The starting design was an antibody Fv directed at CcmL, a carbon dioxide concentrating mechanism protein from the Terrabacteria group. All structures and outcomes here were computed by a model; none was measured in an assay.

Target sequence: MLMLIAKVIGTTVSTIKDEQLTGQKLLILQQTDETGAAIGKPYVAVDTVNAGVGDLVLTAHGSSARQTAITKDRPVDAVIMAMIDSLEVDGKITFQKT

Starting design, numbered sequentially along each chain: VH: QVQLQESGPGLVKPSETLSLTCTVSGFTSSFQFHHWVRQAPGKGLEWLGVILGDLFSGYNTPFTSRLTISVDTSKNQFSLKLSSVTAADTAVYYCARGLVGIFYHWGQGTLVTVSS VL: EIVLTQSPDFQSVTPKEKVTITCRASQSVEDYFHWYQQKPDQSPKLLIKHASTLASGIPSRFSGSGSGTDFTLTINSLEAEDAATYYCQQRFSDPITFGQGTKLEIK

Heavy-chain Phe33, Phe56, Leu99 and Val100 covered a hydrophobic surface that included target Met1, Met3, Ile5, Leu58 and Leu87. The target's acidic residues had polar partners: Glu88 met CDR-H1 and heavy-chain Arg97, Asp90 met heavy-chain His105, and Glu34 met heavy-chain Tyr104 and light-chain Lys49 and His50.

## Variant 1: heavy-chain 28

Heavy-chain p.Thr28Asn, in CDR-H1, reduced predicted binding. Threonine had hydrogen-bonded to target Glu88 and the Gly91 backbone while resting against Ile93. The model could not place the variant reliably, so its new contacts were unknown.

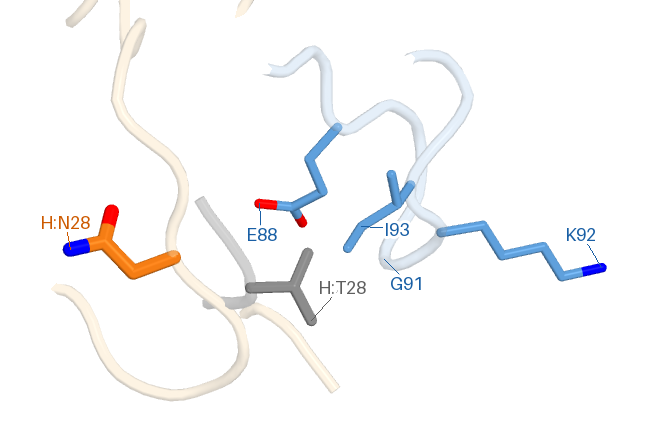
Heavy-chain p.Thr28Asn, with the old side chain in gray, the new one in orange, and target Glu88, Gly91, Lys92 and Ile93 in blue. In every panel, a dashed line is a polar contact in that particular model; the text follows the consensus of the predictions, so the two can differ.

## Variant 2: heavy-chain 28

With heavy-chain p.Thr28Ser, predicted binding was essentially unchanged. Serine, which lacks threonine's methyl group, only grazed target Glu88, and heavy-chain Ser29 lost its backbone hydrogen bond to that residue. New packing of heavy-chain Phe31 against target Leu58 and Ala82 may have compensated. The change was not kept.

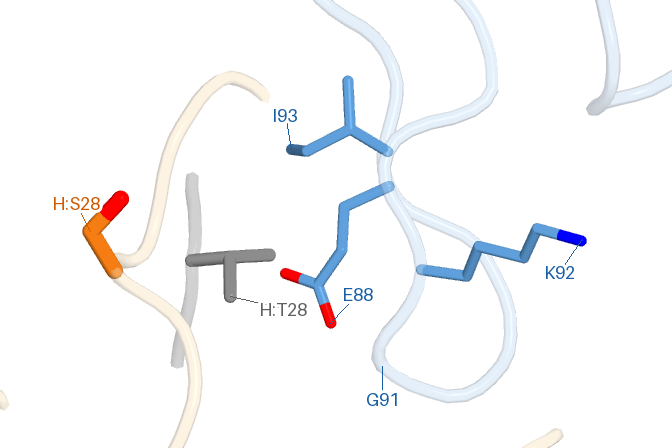
Heavy-chain p.Thr28Ser beside target Glu88, Gly91, Lys92 and Ile93.

## Variant 3: light-chain 49

The light-chain framework change p.Lys49His left predicted binding about the same and was set aside. Lysine's salt bridge to target Glu34 gave way to a faint contact, and light-chain His50 lost its hydrogen bond to that glutamate. The contacts did not explain why these losses were tolerated.

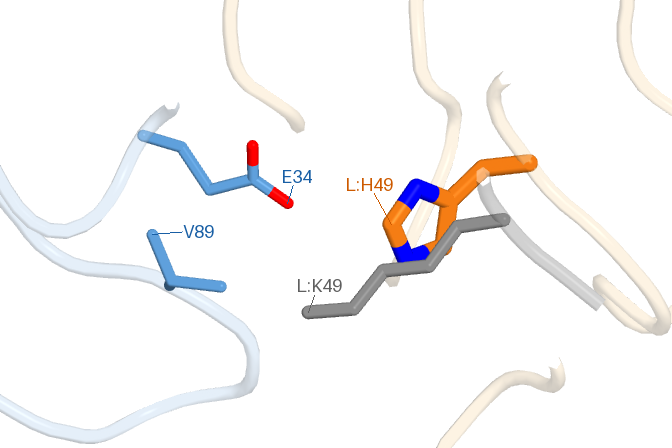
Light-chain p.Lys49His with target Glu34 and Val89.

## Variant 4: heavy-chain 33

Heavy-chain p.Phe33Trp, in CDR-H1, made the design less likely to bind, by the model. Phenylalanine had lain against target Met3 and Leu58. The larger indole may not have fitted there, though no dependable pose was available to check this.

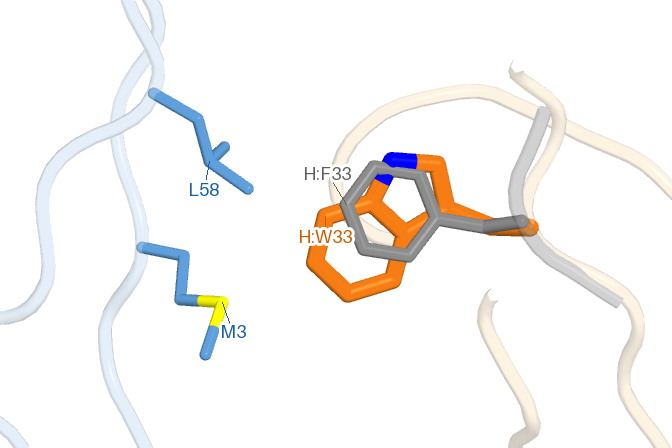
Heavy-chain p.Phe33Trp near target Met3 and Leu58.

## Variant 5: heavy-chain 55 and light-chain 32

Together, heavy-chain p.Leu55Met in CDR-H2 and light-chain p.Tyr32Trp in CDR-L1 left predicted binding roughly unchanged. Methionine settled against target Ala82, which leucine had hardly reached. Tryptophan contacted target Ile39, giving up tyrosine's packing against Leu4 and hydrogen bond to Gln31. Gains and losses may have balanced, and neither change was retained.

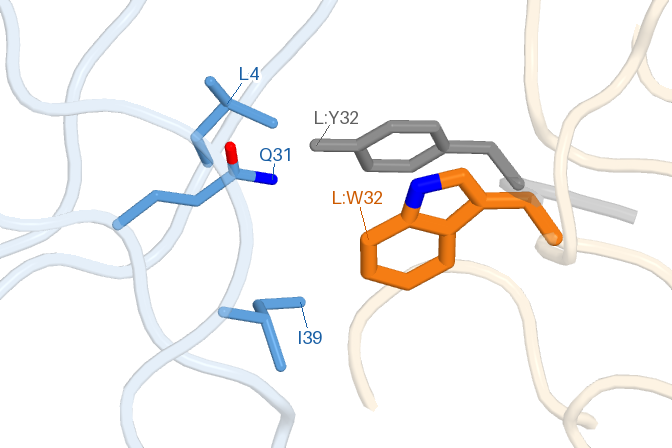
Light-chain p.Tyr32Trp with target Leu4, Gln31 and Ile39.

## Variant 6: heavy-chain 33 and light-chain 32

Combining heavy-chain p.Phe33Tyr with light-chain p.Tyr32Phe was expected to reduce affinity. The first added a hydroxyl to the ring beside target Met3 and Leu58, while the second removed one from the residue that had hydrogen-bonded to target Gln31. The pose was uncertain and the effects could not be separated. The starting design remained the best design so far.

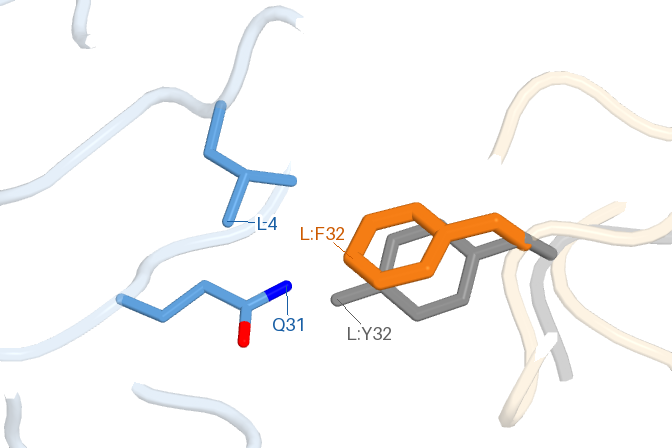
Light-chain p.Tyr32Phe beside target Leu4 and Gln31.

## Variant 7: heavy-chain 56

Heavy-chain p.Phe56Tyr, in CDR-H2, improved predicted binding and was carried forward. Tyrosine kept the ring's contacts with target Met1 and Met3, and heavy-chain Phe31 gained packing against target Leu58. No new hydrogen bond appeared, so the benefit may have come from a subtle change in seating.

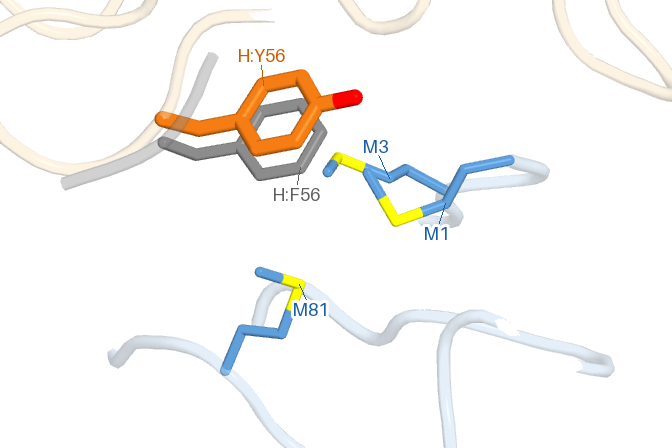
Heavy-chain p.Phe56Tyr with target Met1, Met3 and Met81.

## Variant 8: light-chain 49

Added to the design carrying heavy-chain Tyr56, light-chain p.Lys49His reduced predicted binding and was dropped. The salt bridge to target Glu34 and the hydrogen bond from light-chain His50 again disappeared. In this background lysine had also packed against Glu34, so there was perhaps more to lose than in variant 3.

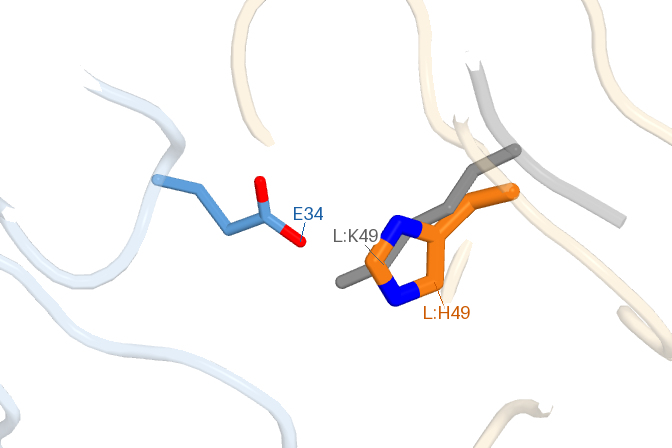
Light-chain p.Lys49His next to target Glu34.

## Variant 9: heavy-chain 28 and 33

Heavy-chain p.Thr28Ser and p.Phe33Glu were jointly expected to enhance affinity, and both entered the best design so far. Serine gave up threonine's hydrogen bonds to target Glu88 and its contact with Ile93. Glutamate found no stable partner where phenylalanine had met target Met3 and Leu58. Heavy-chain Ser29 lost its hydrogen bond to target Ser86, while heavy-chain Val100 gained contact with target Leu4.

These shifts, mostly losses, did not explain the outcome. The serine change alone had been neutral, which pointed to glutamate as the cause, although that comparison used an earlier background.

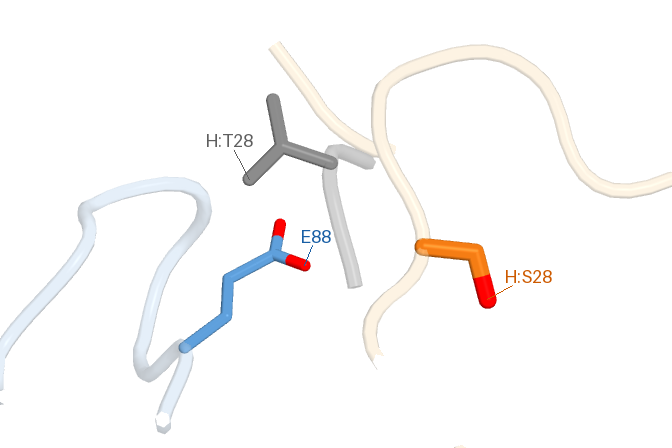
Heavy-chain p.Thr28Ser near target Glu88, with the old binder superimposed on the new pose.

## Variant 10: heavy-chain 30

With heavy-chain p.Ser30Lys in CDR-H1, the Fv was more likely to bind, by the model, and became the best design so far. Neither residue held a lasting target contact, and some packing elsewhere was lost, including heavy-chain Tyr56 against target Met3. The contacts offered no explanation, though longer-range attraction to the target's acidic residues was one possibility.

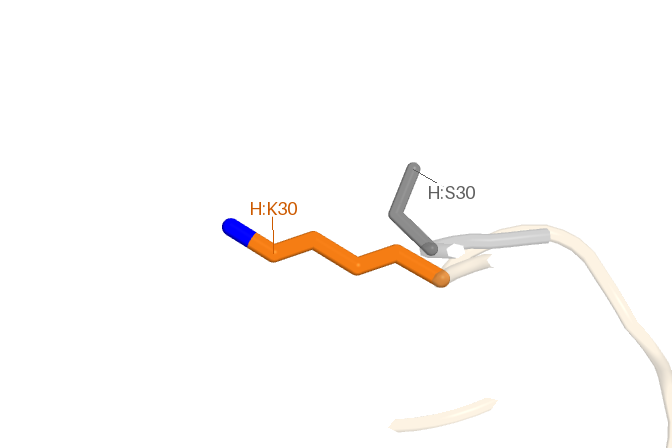
Heavy-chain p.Ser30Lys, with no target residue near enough to draw.

## Variant 11: light-chain 49

Predicted binding fell with light-chain p.Lys49Arg, so lysine stayed. Arginine kept the salt bridge to target Glu34 and added one to Asp33. However, light-chain His50 lost contact with target Ile39, and heavy-chain His105 lost its hydrogen bond to the target Asp90 backbone. Accommodating the bulkier charged group may have cost more than the extra pairing returned.

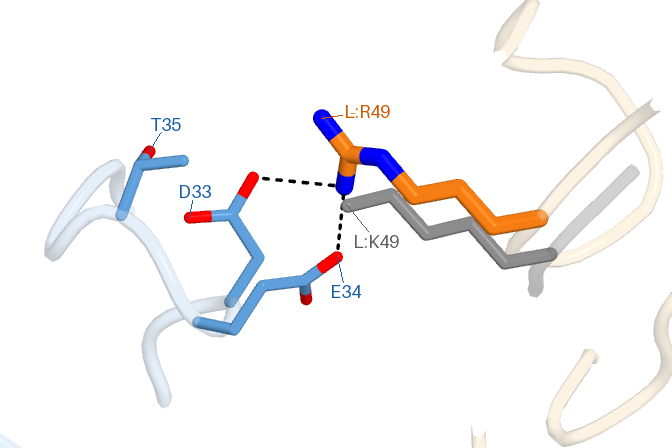
Light-chain p.Lys49Arg with target Asp33, Glu34 and Thr35.

## Variant 12: heavy-chain 55

Heavy-chain p.Leu55Tyr was expected to reduce affinity and was not kept. Leucine had only brushed target Leu58, Met81 and Ala82, whereas tyrosine pressed against Ala82. Among other shifts, heavy-chain Leu52 left target Met3 and heavy-chain Phe31 left target Ala82, suggesting that the ring displaced useful neighbours.

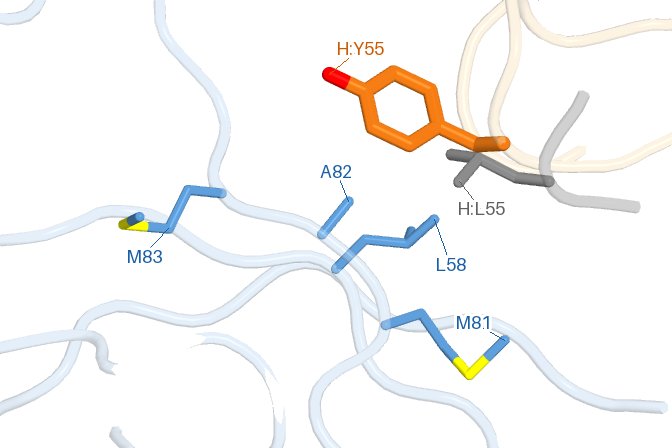
Heavy-chain p.Leu55Tyr beside target Leu58, Met81, Ala82 and Met83.

## Variant 13: heavy-chain 33

Heavy-chain p.Glu33Met greatly reduced predicted binding. In the best design so far, glutamate now lay against target Met3, and methionine did likewise. Elsewhere, heavy-chain His105 lost its hydrogen bonds to target Asp90, and heavy-chain Leu52 lost contact with target Met3. Glutamate, which was retained, may have supported the overall pose in a way that a hydrophobic residue could not.

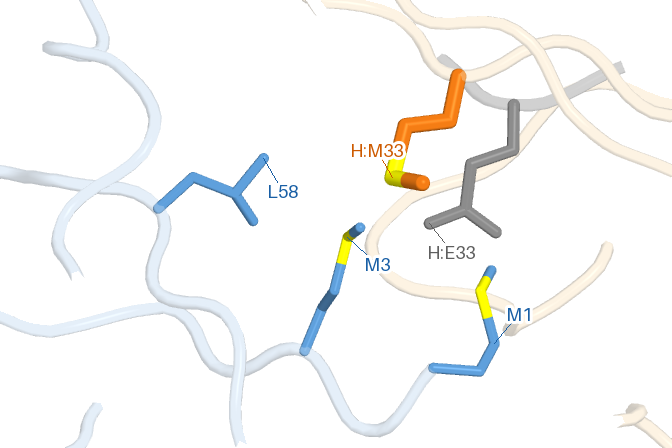
Heavy-chain p.Glu33Met with target Met1, Met3 and Leu58.

## Variant 14: heavy-chain 100

Heavy-chain p.Val100Ala, in CDR-H3, made the design far less likely to bind, by the model, and was discarded. Valine had nestled against target Met3, Leu4 and Ile5, while alanine scarcely reached Met3. Removing the branched side chain probably left this hydrophobic strand poorly covered.

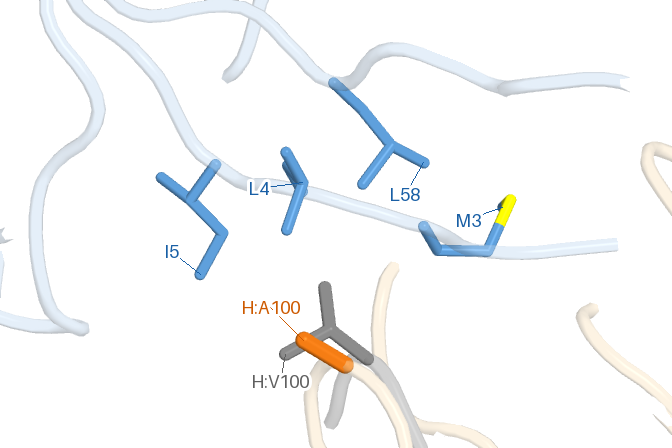
Heavy-chain p.Val100Ala near target Met3, Leu4, Ile5 and Leu58.

## Variant 15: heavy-chain 104 and light-chain 92

Heavy-chain p.Tyr104Phe in CDR-H3, paired with light-chain p.Phe92Met in CDR-L3, left predicted binding much the same, and neither was kept. Heavy-chain Phe104 replaced tyrosine's hydrogen bond to target Glu34 with packing and still contacted Val89, suggesting that the hydroxyl was dispensable in this pairing. Both residues at light-chain position 92 merely skimmed target Leu2.

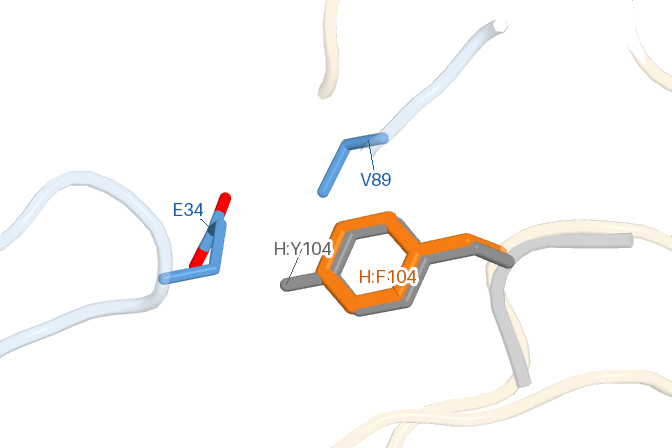
Heavy-chain p.Tyr104Phe with target Glu34 and Val89.

## The overall best design

Variant 10 was the best overall, carrying heavy-chain p.Thr28Ser, p.Ser30Lys, p.Phe33Glu and p.Phe56Tyr. Its predicted binding was greatly improved over the start, and its interface was modelled with moderate confidence.

Final design: VH: QVQLQESGPGLVKPSETLSLTCTVSGFSSKFQEHHWVRQAPGKGLEWLGVILGDLYSGYNTPFTSRLTISVDTSKNQFSLKLSSVTAADTAVYYCARGLVGIFYHWGQGTLVTVSS VL: EIVLTQSPDFQSVTPKEKVTITCRASQSVEDYFHWYQQKPDQSPKLLIKHASTLASGIPSRFSGSGSGTDFTLTINSLEAEDAATYYCQQRFSDPITFGQGTKLEIK

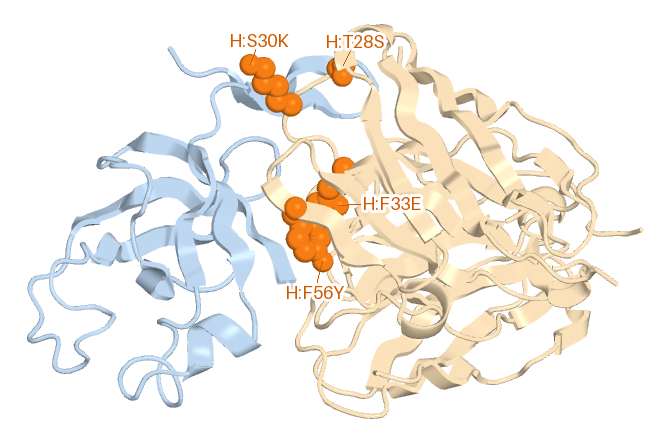
The final complex, with the target in pale blue, the binder in pale orange and side chains that differ from the start as orange spheres.

## What the predictions favored

The predictions favored hydrophobic cover for the target's N-terminal strand, above all from the branched heavy-chain Val100, alongside Leu52, Leu99 and Tyr56 of the same chain. The target's acidic residues kept charged or hydrogen-bonding partners: light-chain Lys49 for Glu34, heavy-chain Arg97 for Glu88 and heavy-chain His105 for Asp90, though the last two were never varied. The model also preferred heavy-chain Glu33 and Lys30, for reasons that direct contacts did not reveal, and accepted a small hydroxyl-bearing residue, serine or threonine, at heavy-chain position 28.

By the same predictions, the heavy-chain residues to avoid were Ala100 and Met33 especially, followed by Trp33, Asn28 and Tyr55. At light-chain position 49, arginine fared worse than lysine despite its extra salt bridge, and histidine was neutral at best.